Designing a nanobody against a minor tail protein

The nanobody covers a patch of short strands and glycine-rich loops on its target, a minor tail protein. Hydrophobic side chains lie beside charged ones across this surface.

Target sequence: MSTVRKYRKKPVEIEAIQLGIFNTEAVEEFVGGDLGRHPEGGLVIATLEGPMRASLHDYIIKGVAGEFYPCKPDIFHQTYLEVSE

Starting nanobody: EVQLQASGGGFVQPGGSLRLSCAASGYEYDFNRIGWFRQAPGKEREFVSAINLRGSGKTYYADSVKGRFTISRDNSKNTVYLQMNSLRAEDTATYYCAPVTRYGGVLRPVGNNYWGQGTQVTVSS

The predicted pose of the binder on its target:
């Protein structure tokens, strides 16, 4: 039966780092082999959906399957809260 | 659109050797990991080997090819090589190269259209 149904996402913690001007080394260490570079400058994340450009201030998220993807900062702030100690 | 061009296939007897080459066209250094996949007729494409293009050049191998195949890189030529030794009939397939990403603990091709036509490897007596 083909109907729209409501679902609630299971709560999960993810890891992320925000791309800044001065933290490229930390981003490279976090993403590792899935990080590439755009010929015109900037960073690219290799994904099953194709290459995805990461812009300044985007968050780079490590998903539950170990995949990396960029997230716009406004969407990230709407979706996630920082986990405190 | 970048396509990675695979070449170097051919006919070889069991126990023989071949060296495949994978050259990028269009984009360079956009991806940090390139891998080889193969597909025999009527079978699903399977992972063969991969190599990171930056850093120490970490390598990855499917269990079925470990000890027989060696992947390497030449970043000055934007080319990845697959040295295939001790070839067996079951290695017969079309071989493709593509950028790869890790998902669910395995290396998978990055989405969309990076395959070239591939190169045929036929191992037969």

All structures and outcomes here are computed predictions, and none has been tested by experiment. Residues are numbered sequentially along each chain, without an antibody scheme. Each trial makes one or more swaps in the parent sequence, meaning the best binder so far.

1. What does V100T+N113D do in the binder's CDR3 loop? Prediction: The pair is predicted to strengthen binding and is carried forward. V100 only grazes target D34 and A46; the similarly sized but polar threonine grazes these and G33. Position 113 has no stable contact before or after. Elsewhere, binder N32 gains a backbone hydrogen bond with target L35, while binder T101 loses its bond to target D34. The loops may settle differently, but neither swap can be credited alone.

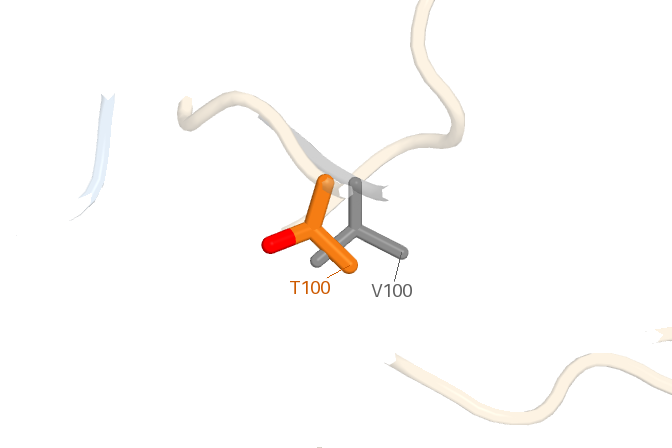
V100T is shown with the old side chain gray and the new one orange; target residues, blue in the close-ups, are too distant to appear here. In every panel, a dashed line is a polar contact in that particular model; the discussion ignores those that don't recur across predictions.

2. How does T101P+Y103H, also in CDR3, fare? Prediction: It is predicted to bind far worse. In the parent, T101 hydrogen-bonds to the backbone of target A46 and rests against A46, T47 and L48, while binder Y103 lies against target L48, A65 and E67. The variant cannot be placed reliably. Proline removes a hydroxyl and constrains the backbone, and histidine offers a smaller ring, so either could be responsible.

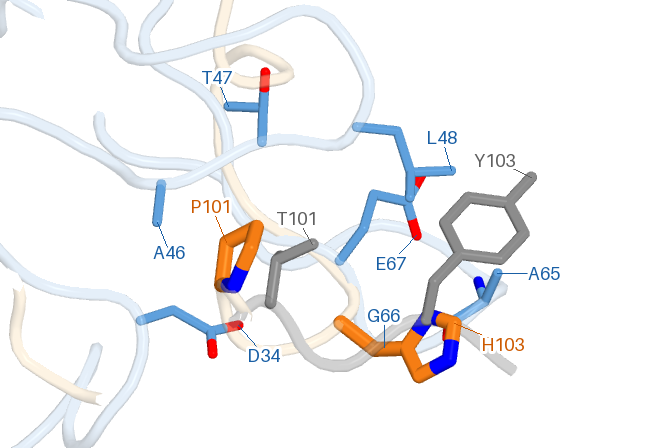
T101P+Y103H is overlaid on the parent pose beside target A46, L48, A65 and E67.

3. What follows from Y29R+N32E in CDR1? Prediction: Binding is predicted to weaken greatly. Y29 normally contacts target H38, V44 and P51. Binder N32 sits against target G33 and L35 and hydrogen-bonds with the backbones of G32 and L35. No dependable complex emerges, perhaps because charged side chains suit neither close-fitting site.

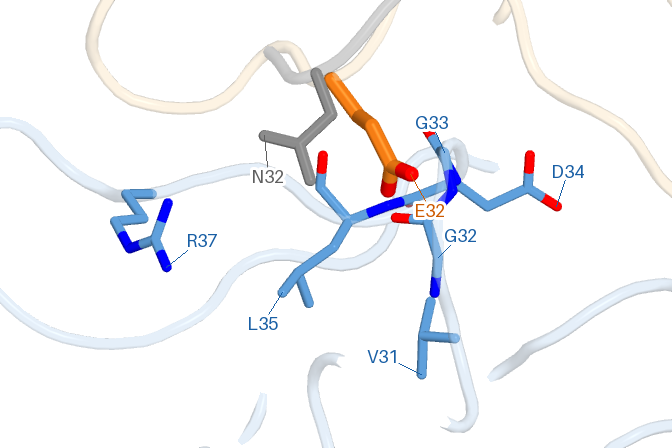
N32E is overlaid on the parent pose near target G32, G33, D34 and L35.

4. What happens with T101W alone? Prediction: This swap is predicted to weaken binding sharply. Threonine's contacts along target A46 to L48 give way to an uncertain placement. A bulky indole probably cannot fit where a small side chain approaches the target backbone.

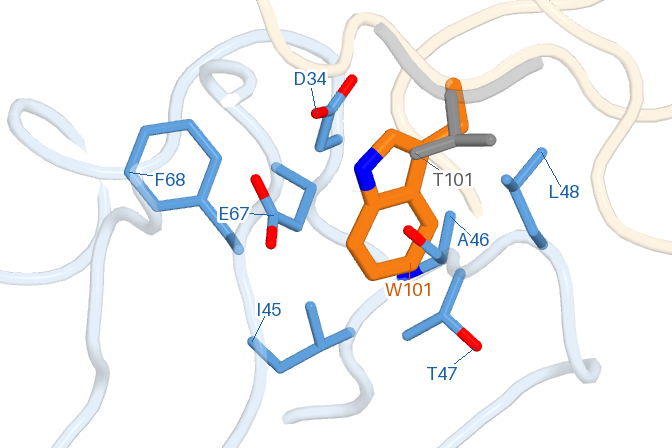
T101W is superimposed on the parent pose by target A46, T47 and L48.

5. How does R33L+T101N+G111I compare with the parent sequence? Prediction: Much worse binding is predicted. In CDR1, R33 lies against target G33 and forms a salt bridge with D34, which leucine cannot make. In CDR3, T101 bonds to target A46, and G111 pairs backbone to backbone with target T47 and L48. With all three changed, the binder has no clear position, and the blame cannot be divided.

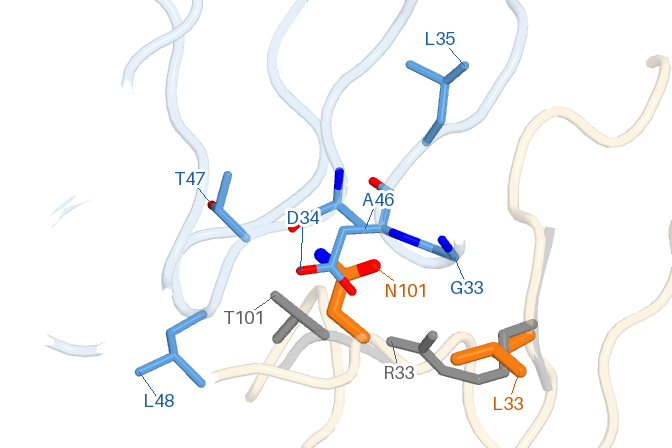
R33L and T101N appear on the parent pose with target G33, D34 and A46 to L48.

6. What is the effect of G111T by itself? Prediction: The variant is predicted to bind far worse. Glycine's backbone bonds with target T47 and L48 have no reliable counterpart in the new model. That pairing may require the close approach or unusual backbone angles that glycine allows.

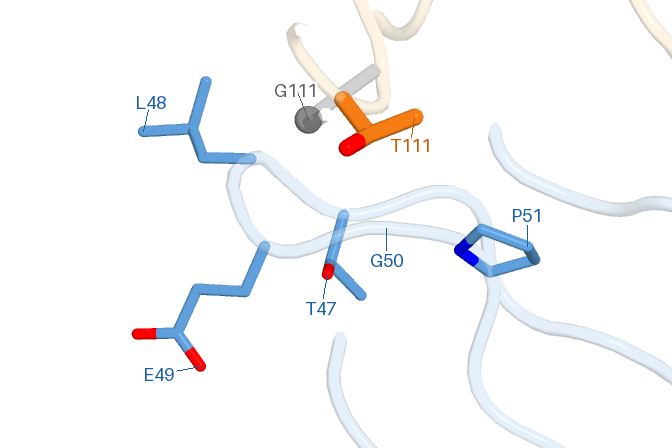
G111T is overlaid on the parent pose beside target T47 to P51.

7. What does G104S+G105P do in CDR3? Prediction: It is predicted to weaken binding markedly. G104 shares a backbone hydrogen bond with target A65, which binder G105 only brushes. The variant finds no convincing arrangement on the target. Both swaps restrict backbone freedom and may distort this turn.

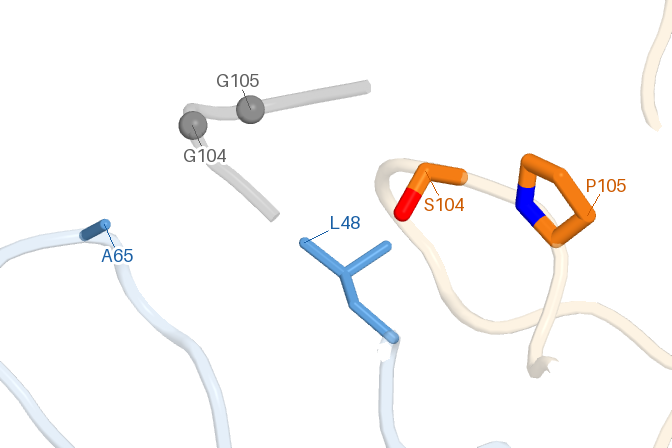
G104S+G105P is set on the parent pose near target L48 and A65.

8. How does R102Q+R108G+Y114K, all in CDR3, fare? Prediction: It is predicted to bind better and becomes the parent sequence. Q102 keeps the hydrogen bond from its backbone to target D34 and adds contact with target G66. G108 gives up arginine's contact with target L48, and K114 loses tyrosine's with target P51. Binder F31 also gains contact with target G36. The new packing may outweigh the losses, though no swap is isolated.

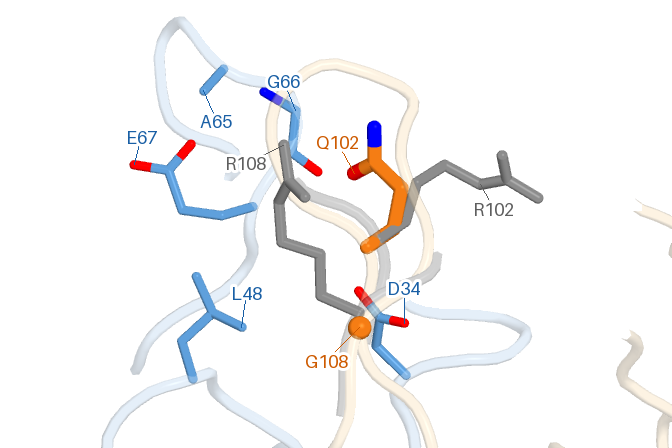
R102Q and R108G are shown with target D34, L48 and G66.

9. What comes of G111H? Prediction: Binding is predicted to be much weaker. Where glycine pairs with the backbone of target T47 and L48, the histidine variant has no trustworthy fit. Histidine and threonine differ in shape yet fare alike, suggesting that the difficulty is having a side chain here at all.

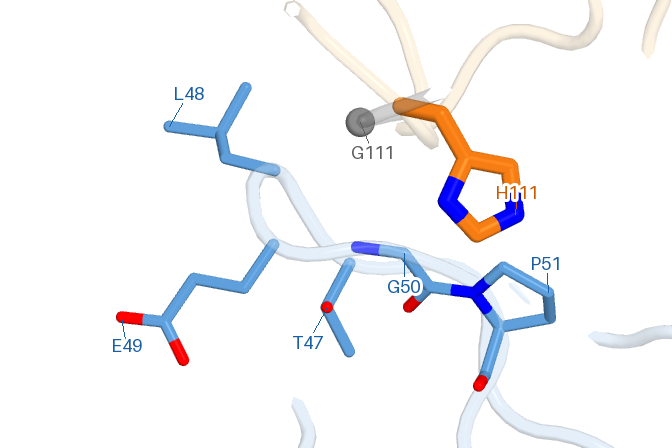
G111H is superimposed on the parent pose beside target T47 to P51.

10. What does F31K do in CDR1? Prediction: The swap is predicted to weaken binding severely. F31 covers a nonpolar patch formed by target G36, V44, A46 and P51, whereas the lysine variant's placement is unresolved. Burying a charge there in place of a flat ring is probably costly.

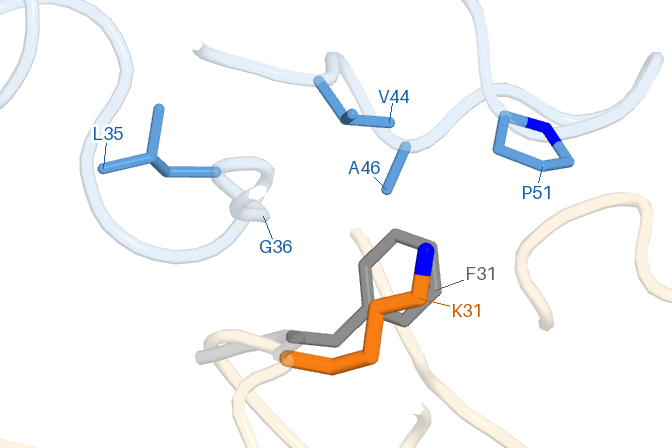
F31K appears on the parent pose among target G36, V44, A46 and P51.

11. What happens when K114Y restores the starting residue at the end of CDR3? Prediction: The design is predicted to bind better, and the swap is kept. Neither the lysine nor the restored tyrosine touches the target consistently, so contacts do not explain the gain. The result does suggest that Y114K was not the helpful part of trial 8.

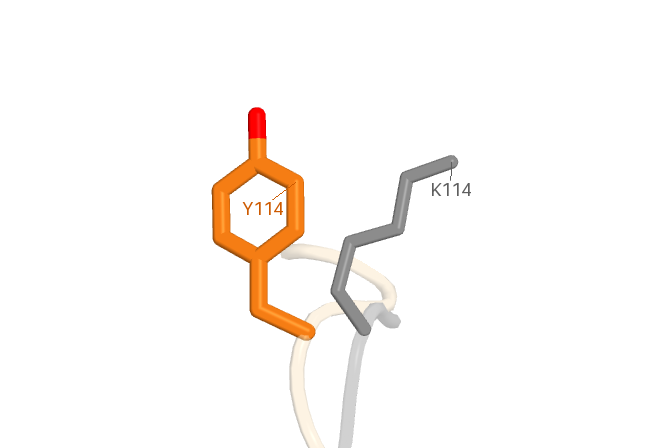
K114Y is shown with no target residue near enough to draw.

12. How does F31Y+Y103L compare? Prediction: It is predicted to bind worse. Y31 keeps contact with target A46 but loses G36, V44 and P51. L103 meets target L48, A65 and E67, as tyrosine does. Binder Y27 gains contact with target P39, and binder Q102 a hydrogen bond to the backbone of target G66, without making up the difference. The added hydroxyl at 31 may unseat the ring from its nonpolar patch, although Y103L could also contribute.

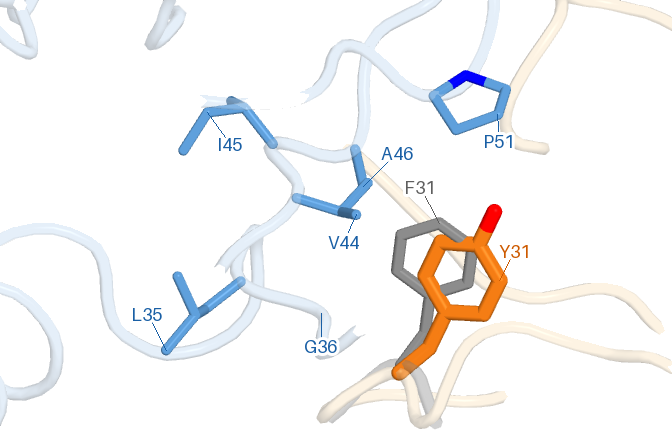
F31Y is shown with target G36, V44, A46 and P51.

13. What is the effect of D30G+T101V? Prediction: The pair is predicted to weaken binding greatly. D30, in CDR1, only skims target L35, G36 and R37, while T101 bonds to the backbone of target A46. The variant's position is uncertain. Valine has threonine's shape without its hydroxyl, which points to that bond, but glycine could also loosen CDR1.

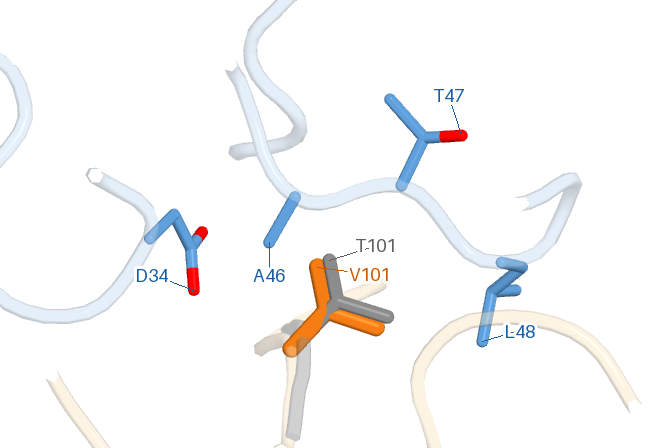
T101V is shown with target D34, A46, T47 and L48.

14. What follows from R33L+T100F+G111L? Prediction: Far worse binding is predicted. The swaps remove the charge that pairs with target D34, put a large ring where T100 lightly touches target G33, D34 and A46, and replace the glycine bonded to target T47 and L48. No reliable complex results. Given trials 6 and 9, losing G111 may be explanation enough.

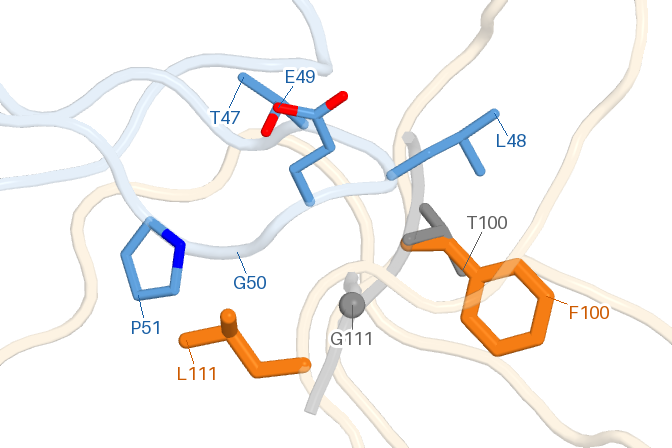
T100F and G111L are overlaid on the parent pose with target T47 to P51.

15. How does N32Q fare in CDR1? Prediction: It is predicted to bind much worse. Asparagine nestles against target G33 and L35 and bonds to the backbones of G32 and L35; with glutamine, the interface is poorly defined. The amide is retained but sits one carbon farther out, so reach appears to matter.

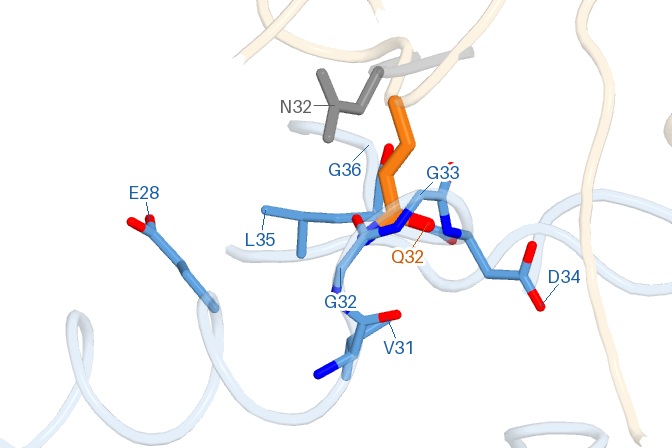
N32Q is set on the parent pose beside target G32, G33 and L35.

16. What does R33H+Q102K do? Prediction: Binding is predicted to weaken sharply. Both parent residues engage target D34, R33 by a salt bridge and Q102 through its backbone, and Q102 also touches target G66. The variant cannot be positioned with confidence. Short, mostly neutral histidine probably cannot maintain the bridge, though the lysine's share is unknown.

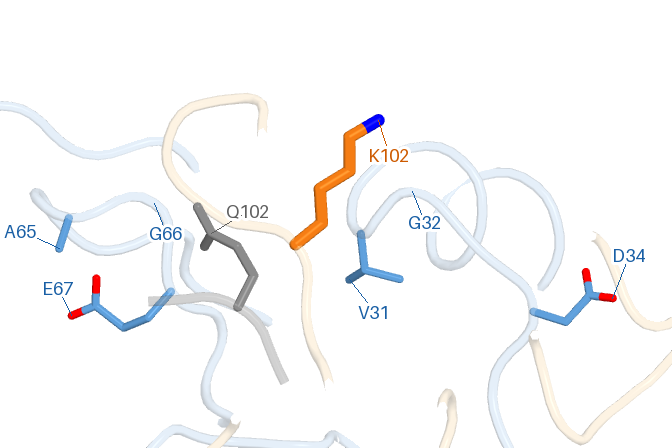
Q102K is shown near target D34, A65, G66 and E67.

17. What happens with T101F? Prediction: The variant is predicted to bind far worse. Threonine's hydrogen bond and close fit along target A46 to L48 are replaced by no definite contacts. As with tryptophan, excess bulk and the missing hydroxyl are plausible causes.

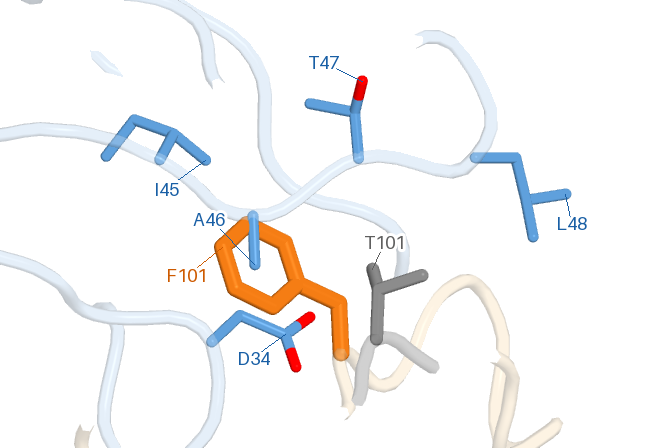
T101F is superimposed on the parent pose by target A46, T47 and L48.

18. How does Y29R+N32S compare with the parent sequence? Prediction: It is predicted to weaken binding greatly. Y29 now lies against target H38, P39, V44 and P51 and pairs with the backbone of target R37. The variant has no well-defined placement. Arginine may replace the ring poorly, and serine may be too short to reproduce asparagine's bond to target G32; the effects cannot be separated.

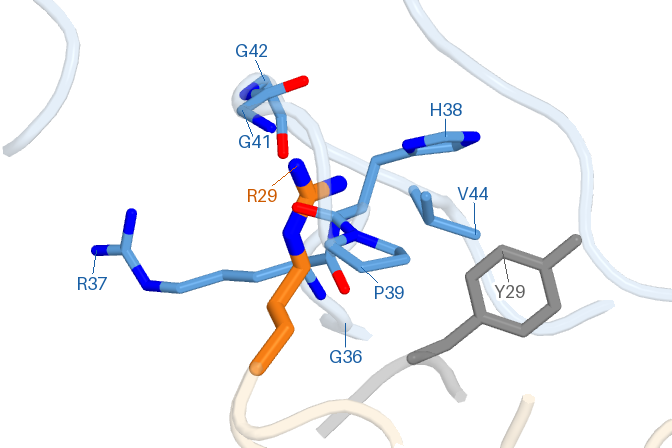
Y29R appears on the parent pose near target R37, H38, P39 and V44.

The best design overall comes from trial 11 and carries V100T+R102Q+R108G+N113D. It is predicted to bind far better than the starting nanobody, with moderate confidence in the modelled interface.

Final sequence: EVQLQASGGGFVQPGGSLRLSCAASGYEYDFNRIGWFRQAPGKEREFVSAINLRGSGKTYYADSVKGRFTISRDNSKNTVYLQMNSLRAEDTATYYCAPTTQYGGVLGPVGNDYWGQGTQVTVSS

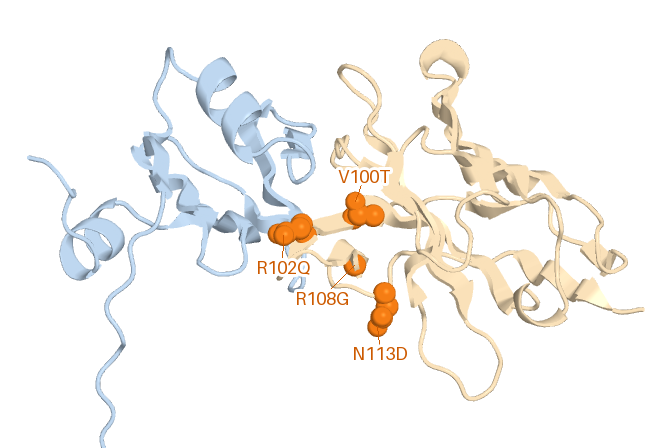
The final complex shows the target in pale blue and the binder in pale orange, with side chains that differ from the start as orange spheres.

The predictions favor a binder whose CDR1 and CDR3 lie close against the target's backbone. In CDR1, they favor phenylalanine at 31 on the nonpolar patch around target V44, A46 and P51, and asparagine's short amide at 32. Aromatic Y29 and the salt bridge from R33 to target D34 also look valuable, although neither is tested alone.

In CDR3, they favor small, hydroxyl-bearing threonine at 101 and glycine at 111, both meeting target backbone along A46 to L48. Binder V110 adds hydrophobic contact, and Y103 and G104 cover the region around target A65. The favorable swaps leave these residues intact and fall mostly at the margins of the interface. The predictions argue against bulk at 101, a side chain at 111, a longer amide at 32 and a positive charge at 31.